User: The target is the coat protein from Leviviricetes: MSFAKPLVINYAAGTKTLPMINQDSYGSEYYLRESTQEFRMKIRHSKETPTKTGSQMLRHNVELTRTVFGADGAADVVQQAYLIYRHGYRDDIDDAAELGASLTGLMVEARFQDLGAWLS

The starting antibody Fv, numbered sequentially along each of its heavy (HC) and light (LC) chains, is: VH: QVQLVQSGAEVKKPGASVKVSCKASGYTFTRNFIHWVRQAPGQRLEWMGWINASAGSTRYSQKFQDRVTITRDTSTTTAYMELSSLRSEDTAVYYCALLLIGETGELSWIWGQGTMVTVSS VL: DIVMTQSPDSLAVSLGERATINCKSSQSLLSSGSGVNYLAWYQQKPGQPPNLLIYWASTRASGVPDRFSGSGSGTDFTLTISSLQAEDVAVYYCHQSYEQPYTFGGGTKVEIK

Here is the predicted structure of the unmutated complex.
Amino acid sequence: MSFAKPLVINYAAGTKTLPMINQDSYGSEYYLRESTQEFRMKIRHSKETPTKTGSQMLRHNVELTRTVFGADGAADVVQQAYLIYRHGYRDDIDDAAELGASLTGLMVEARFQDLGAWLS
Amino acid sequence: QVQLVQSGAEVKKPGASVKVSCKASGYTFTRNFIHWVRQAPGQRLEWMGWINASAGSTRYSQKFQDRVTITRDTSTTTAYMELSSLRSEDTAVYYCALLLIGETGELSWIWGQGTMVTVSS
Amino acid sequence: DIVMTQSPDSLAVSLGERATINCKSSQSLLSSGSGVNYLAWYQQKPGQPPNLLIYWASTRASGVPDRFSGSGSGTDFTLTISSLQAEDVAVYYCHQSYEQPYTFGGGTKVEIK
Repeated sequence: MSFAKPLVINYAAGTKTLPMINQDSYGSEYYLRESTQEFRMKIRHSKETPTKTGSQMLRHNVELTRTVFGADGAADVVQQAYLIYRHGYRDDIDDAAELGASLTGLMVEARFQDLGAWLS
Repeated sequence: QVQLVQSGAEVKKPGASVKVSCKASGYTFTRNFIHWVRQAPGQRLEWMGWINASAGSTRYSQKFQDRVTITRDTSTTTAYMELSSLRSEDTAVYYCALLLIGETGELSWIWGQGTMVTVSS
Repeated sequence: DIVMTQSPDSLAVSLGERATINCKSSQSLLSSGSGVNYLAWYQQKPGQPPNLLIYWASTRASGVPDRFSGSGSGTDFTLTISSLQAEDVAVYYCHQSYEQPYTFGGGTKVEIK
């Protein structure tokens, strides 16, 4: 199974539908342009340099960016959220995924409000 | 299997307030927005607003903004809609609803059973 | 606010025949960036909440029979029931989720002739 095409995200109690605009062997990009803002999702995969003991990590980045366009000389406002998920090259994928699911399960909107208030 | 169960029918006099509850079953309460929609007898559905169940933030239709308050209690997984300064025109069935987005991007709406609110002298 | 106008107000159709319901929005519901029309169709039977039939103008919701189809783009949309069944007697509403406040059409009552 892969990420949906297009991606549908819940935003402001509605949906934003992001068509795929690019895909290669190492990831994909999804993009929605609106009159006053845009949304971009980037997914990238890479192999990290092995350690001296021969262990190698695989790295998966998922990045969501919202840009609100400035009017009449105002700067754009940019917001970004990233997920970086790493696991060993030889790890059982189903077992390794549990950590990612545990982290994202915690991170509901109230936790991002807490982060904005510098709480931990 | 998300389910929304609403409080029972109410009869109110003009000028009073009503508070309708909507209890969600399932793990999705803090990841979802709860919408409120009403329908007067024989009339079209009318969207009133929503609450972010996790953050507690709200957005109201301008028509109702001065009279509606939407709240929630995360410990009981319950959302509430309170409408004040009731008039006979507020006689309607009040629904709560939430939007689910499936893994392949498919949409579904889960609706409560509705709560009849009757405003009469 | 986006005004949603349905026609006809009521419709009587013989079993097995085609029912056609129209909906017009006061402004375009098409997101040019995604190609998505934020138009849905709901079925409502007496004493029940609305039931989603079609979203994004033409996508059938899970569990909805193939006889229901949606078409149109921009401001003009159509719900078609290709072969009316007894259980399809209901009021049908179009609904826009292009911008808040979300708004519904006035409804079309479908009856067996």

Reply: All structures and binding outcomes here are predictions from modeled complexes, not measurements.

User: Rank LC G33P against the starting design: which binds more strongly?

Reply: LC G33, in CDR-L1, grazes target P19, L32 and R33. The starting design is predicted to bind far more strongly. The mutant has no reliable pose, though this loop may need glycine's flexibility or small size.

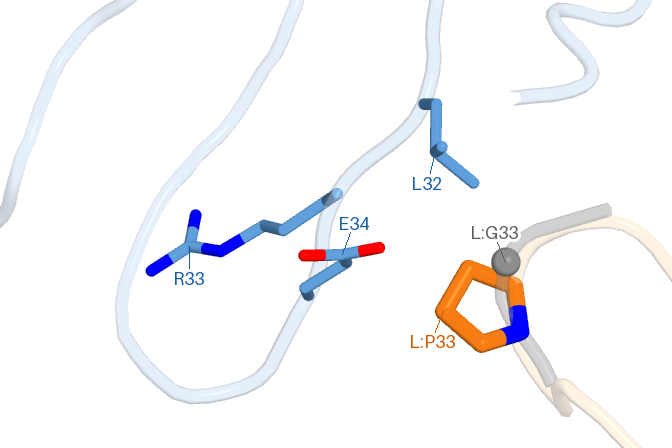
LC G33P near target L32, R33 and E34, with the old side chain gray, the new one orange and target residues blue. In every panel, a dashed line is a polar contact in that particular model; some don't hold up in repeat predictions, and the text doesn't count them.

User: Is HC S54N with LC Y38L likely to gain or lose affinity?

Reply: HC S54, in CDR-H2, rests against target V108 and hydrogen-bonds to the target A110 backbone; LC Y38, in CDR-L1, skims target T15, K16 and T17. A large affinity loss is predicted. The new contacts are uncertain, and either edit could be responsible.

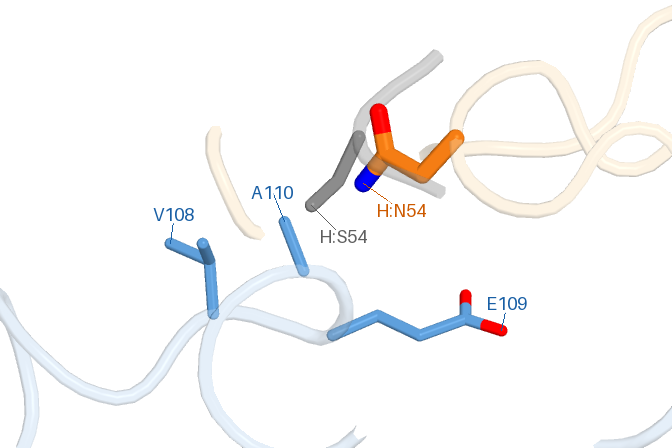
HC S54N beside target V108, E109 and A110.

User: Rate HC F33N as positive, negative or null for affinity.

Reply: HC F33, in CDR-H1, lies against target N10, A12 and A13. The prediction is strongly negative. No dependable pose emerges, but a small polar amide probably cannot replace a broad ring over those alanines.

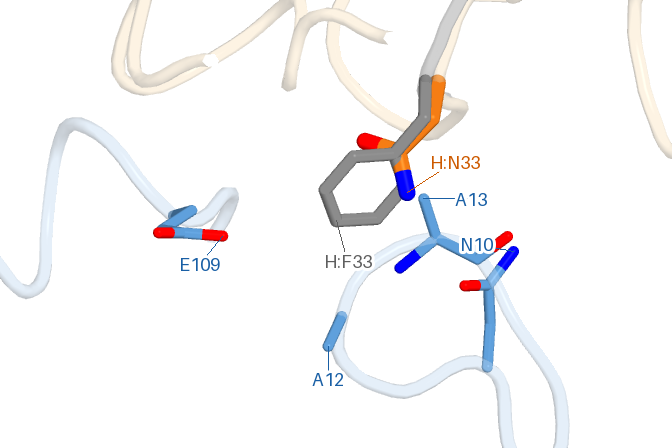
HC F33N overlaid on the earlier pose, with target N10, A12 and A13.

User: Which binds more strongly, LC S34Y or the best design so far?

Reply: LC S34, in CDR-L1, sits against target T17 and P19. The starting design is expected to bind much more strongly. The mutant's placement is unclear; tyrosine may be too bulky for the space serine occupies.

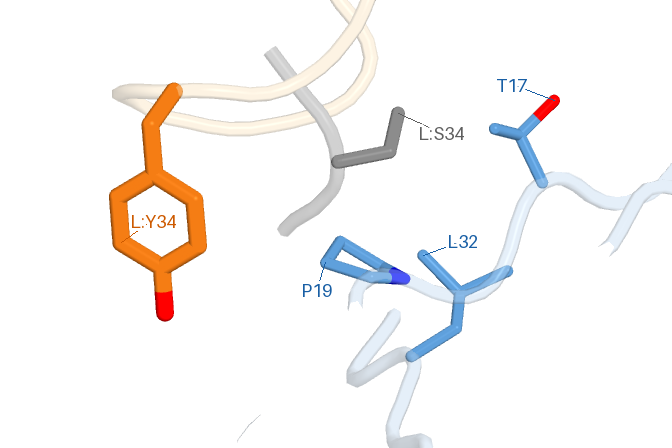
LC S34Y overlaid on the earlier pose, with target T17, P19 and L32.

User: Would LC Y102L gain or lose affinity?

Reply: LC Y102, in CDR-L3, lightly contacts target A13 and G14. The mutant is predicted to lose affinity. Its pose is unresolved, and such faint original contacts do not explain the loss.

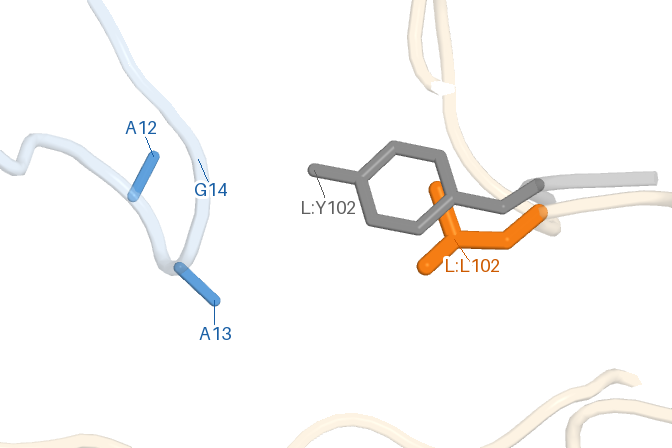
LC Y102L near target A12, A13 and G14.

User: How do you rate LC G33S with LC Y38V?

Reply: LC G33 brushes target P19, L32 and R33, and LC Y38 brushes target T15 through T17. The computed effect is strongly negative. Lost loop flexibility or the missing aromatic ring could matter, but there is no trustworthy pose, and the effects cannot be separated.

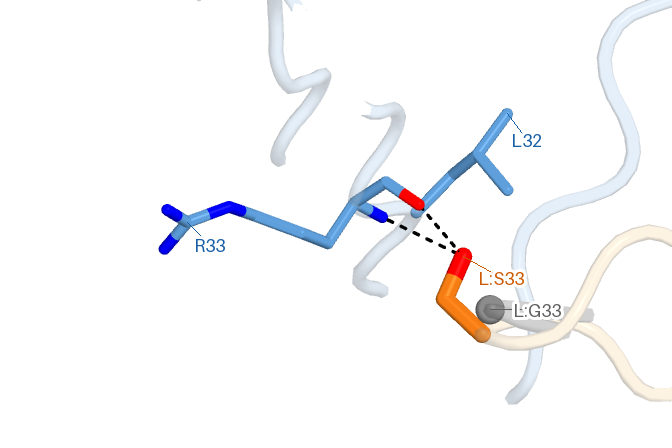
LC G33S beside target L32 and R33.

User: Rank HC R31N with HC E103T against the best design so far.

Reply: HC R31, in CDR-H1, hydrogen-bonds to the backbone of target T104 and G105 and lies along target G105 and V108. HC E103, in CDR-H3, just reaches target A4. The starting design is predicted to bind more strongly. The new contacts are unknown; asparagine may lack arginine's reach, although either edit could contribute.

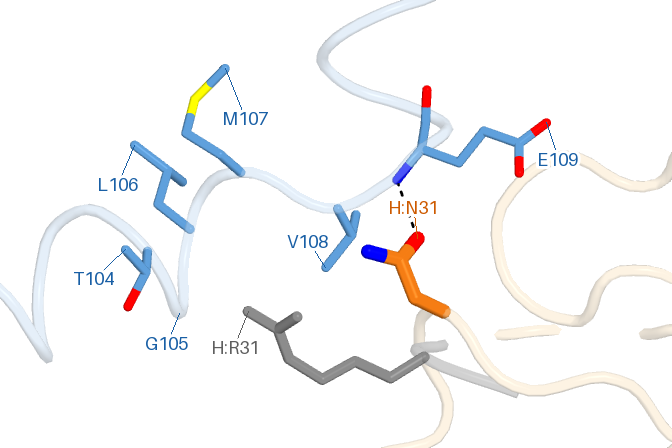
HC R31N near target T104, G105 and V108.

User: Assess HC S54T with HC S57D: gain or loss?

Reply: In CDR-H2, HC S54 contacts target V108 and the A110 backbone, while HC S57 has no consistent partner. A loss of affinity is expected. The pose is uncertain, but threonine's methyl might crowd the site, or aspartate might repel the nearby target E109.

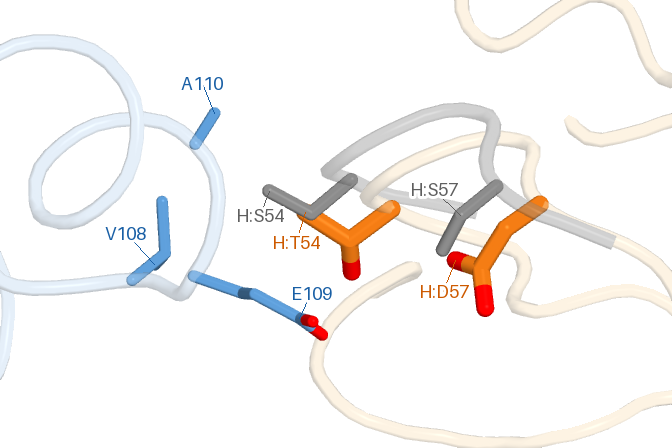
HC S54T and HC S57D with target V108, E109 and A110.

User: Is LC Q100F with LC Y102F positive, negative or null?

Reply: In CDR-L3, LC Q100 hydrogen-bonds to the target A12 backbone, and LC Y102 grazes target A13 and G14. Strongly negative, by prediction. The mutant cannot be placed reliably. Both edits remove hydrogen-bonding groups, a plausible cost that cannot be assigned to either alone.

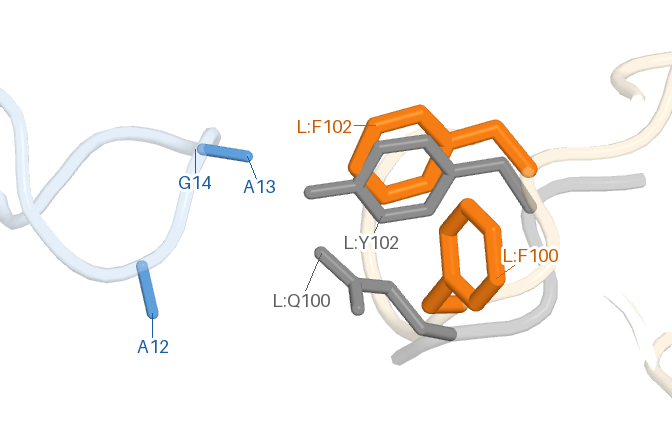
LC Q100F and LC Y102F with target A12, A13 and G14.

User: Rank LC W56T against the best design so far.

Reply: LC W56, in CDR-L2, leans on target V8. The mutant is predicted to bind more strongly, so it becomes the best design so far. LC T56 makes no lasting target contact, but LC Y38 gains a hydrogen bond to the target T15 backbone. Removing the bulky indole may let the light chain settle better against that strand.

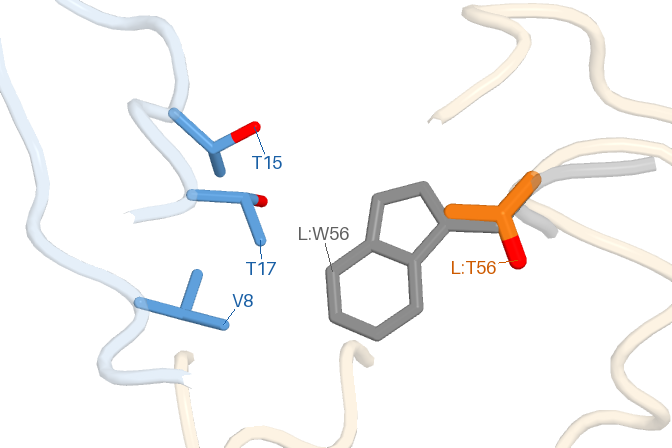
LC W56T with target V8, T15 and T17.

User: With LC T56 carried forward, would HC F33L plus LC Y38T gain or lose affinity?

Reply: HC F33 covers target N10, A12 and A13, and LC Y38 now bonds to the target T15 backbone. A large loss is predicted. No clear pose results. Leucine lacks the flat ring and threonine is probably too short for that hydrogen bond, so either could hurt.

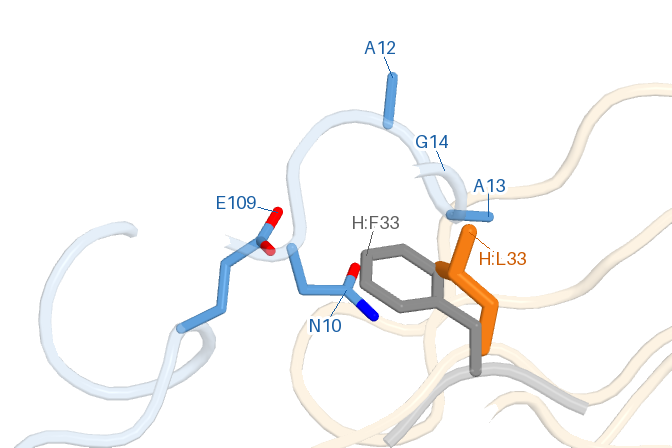
HC F33L overlaid on the earlier pose, with target N10, A12 and A13.

User: Rate HC G105I for affinity.

Reply: HC G105, in CDR-H3, only brushes target V8. The modeled effect is strongly negative. With no reliable pose, contacts cannot explain it; a branched side chain may disturb the loop in this particular background.

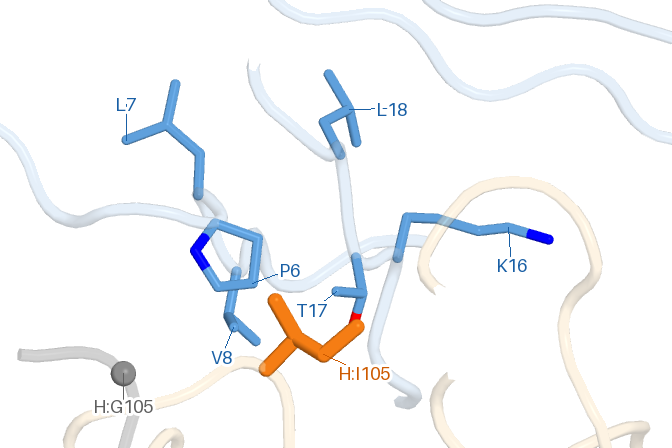
HC G105I overlaid on the earlier pose, with target P6, V8 and T17.

User: Rank HC G105I with LC T56W against the best design so far.

Reply: HC G105 grazes target V8, while LC T56 has no regular partner. The two designs look equivalent in predicted binding, so neither edit is kept. HC I105 and the restored LC W56 both press against target V8. Tryptophan thus offsets the penalty of isoleucine alone, perhaps by completing a hydrophobic cluster.

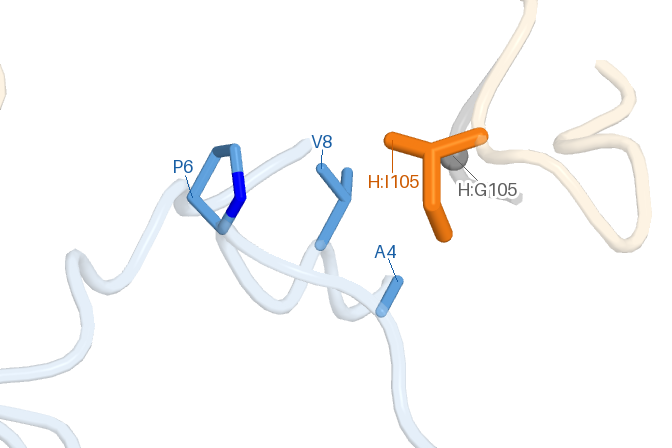
HC G105I with target A4, P6 and V8.

User: Is HC F33G likely to gain or lose affinity?

Reply: The HC F33 ring rests on target N10, A12 and A13. Affinity is expected to fall sharply. The new arrangement is uncertain, but deleting the side chain presumably leaves this patch uncovered.

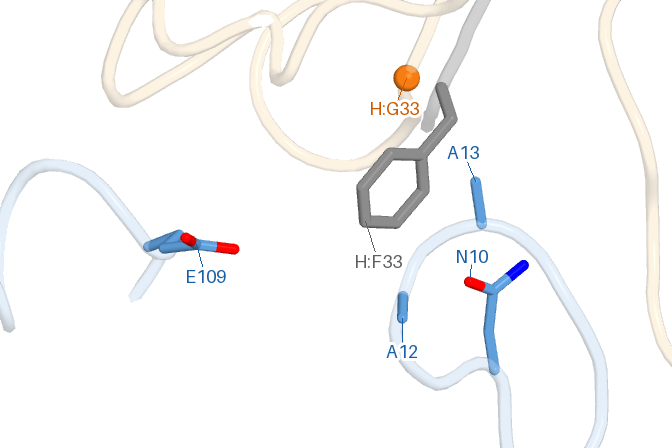
HC F33G overlaid on the earlier pose, with target N10, A12 and A13.

User: Rate HC S57R with HC G105I.

Reply: In the best design so far, HC S57 lightly touches target E109, and HC G105 skims target V8. The prediction is strongly positive, and both edits are carried forward. HC R57 forms a salt bridge with target E109, HC I105 nestles against target P6 and V8, and HC W50 gains a hydrogen bond to the target A12 backbone.

Only the arginine separates this mutant from the poorly ranked HC G105I alone. Its charge pairing may secure a pose in which isoleucine fits, though its effect without isoleucine is untested.

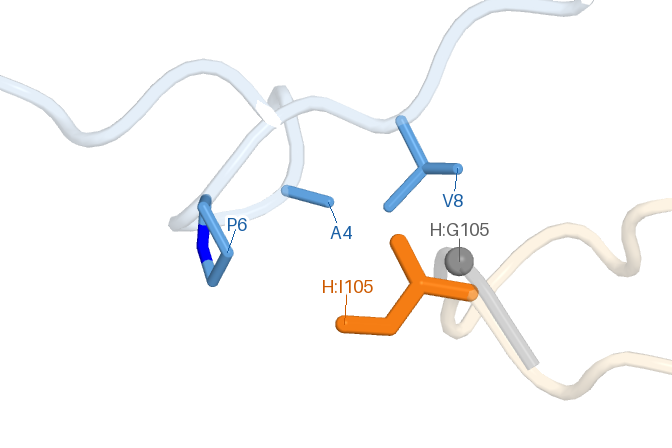
HC G105I beside target A4, P6 and V8.

User: Which binds more strongly, this new best design or its mutant with HC F33I and HC L99F?

Reply: HC F33 covers target N10, A12 and A13, and HC L99, in CDR-H3, meets target G14. The best design so far is predicted to bind far more strongly. The mutant has no settled pose; isoleucine may fit the alanines poorly, or phenylalanine may crowd target G14.

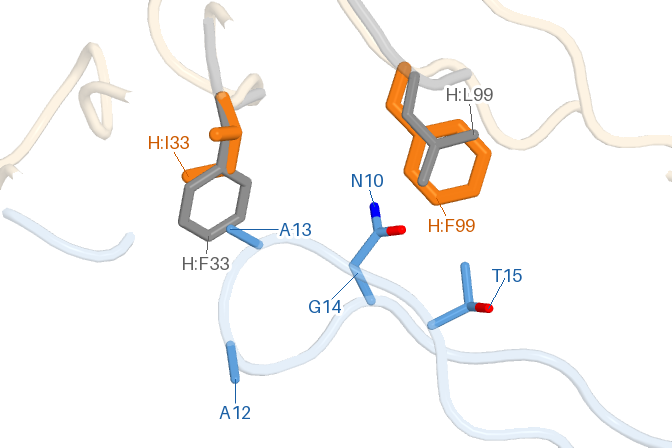
HC F33I and HC L99F with target N10, A12, A13 and G14.

User: Assess HC L99T with LC G33Y: gain or loss?

Reply: HC L99 rests against target G14, and LC G33 skims target P19, Y31, L32 and R33. The computed outcome is a large affinity loss. The new contacts are unresolved, leaving reduced hydrophobic packing and a crowded CDR-L1 as possible causes.

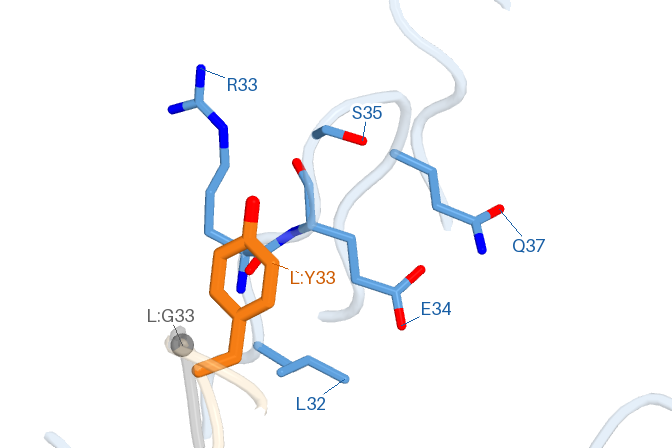
LC G33Y overlaid on the earlier pose, with target L32, R33 and E34.

User: Which design is best overall, and what does this target want from a binder?

Reply: The best carries LC W56T, HC S57R and HC G105I. Its interface is modeled with confidence, and its predicted binding is far stronger than the starting design's.

Its sequence is: VH: QVQLVQSGAEVKKPGASVKVSCKASGYTFTRNFIHWVRQAPGQRLEWMGWINASAGRTRYSQKFQDRVTITRDTSTTTAYMELSSLRSEDTAVYYCALLLIGETIELSWIWGQGTMVTVSS VL: DIVMTQSPDSLAVSLGERATINCKSSQSLLSSGSGVNYLAWYQQKPGQPPNLLIYTASTRASGVPDRFSGSGSGTDFTLTISSLQAEDVAVYYCHQSYEQPYTFGGGTKVEIK

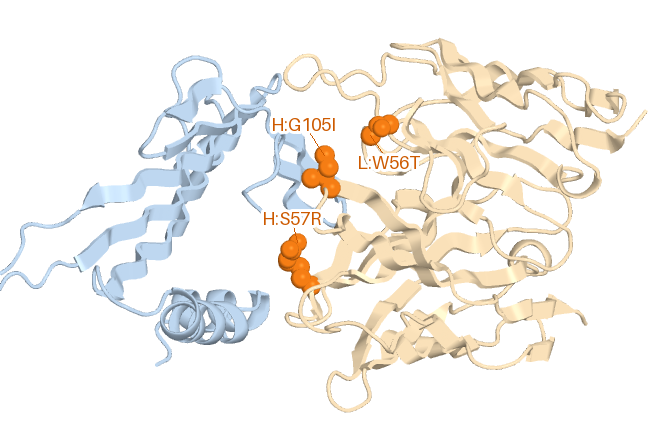
The final complex, with the target pale blue, the binder pale orange and side chains that differ from the start as orange spheres.

The predictions favor close packing along target V8 through T15. That means an aromatic ring at HC F33, where asparagine and glycine each fare badly, alongside HC H35 and W50 and the aliphatic HC L99, I101 and L107. Hydrogen bonds from HC H35, HC W50, LC Y38 and LC Q100 hold the target backbone there, though none of these four is tested alone.

Around target T104 through A110, they favor the long HC R31, the small polar HC S54, and a positive HC R57 joining HC N52 at target E109. Hydrophobic HC I105 suits target P6 and V8 only with support: when LC position 56 is the small threonine, it needs HC R57.

They argue against proline at LC G33, a bulky ring at LC S34 and leucine at LC Y102. Replacing HC R31, S54 or L99, or LC Y38 or Q100, also looks unfavorable, as does an acidic residue at HC position 57, but that evidence comes only from paired edits.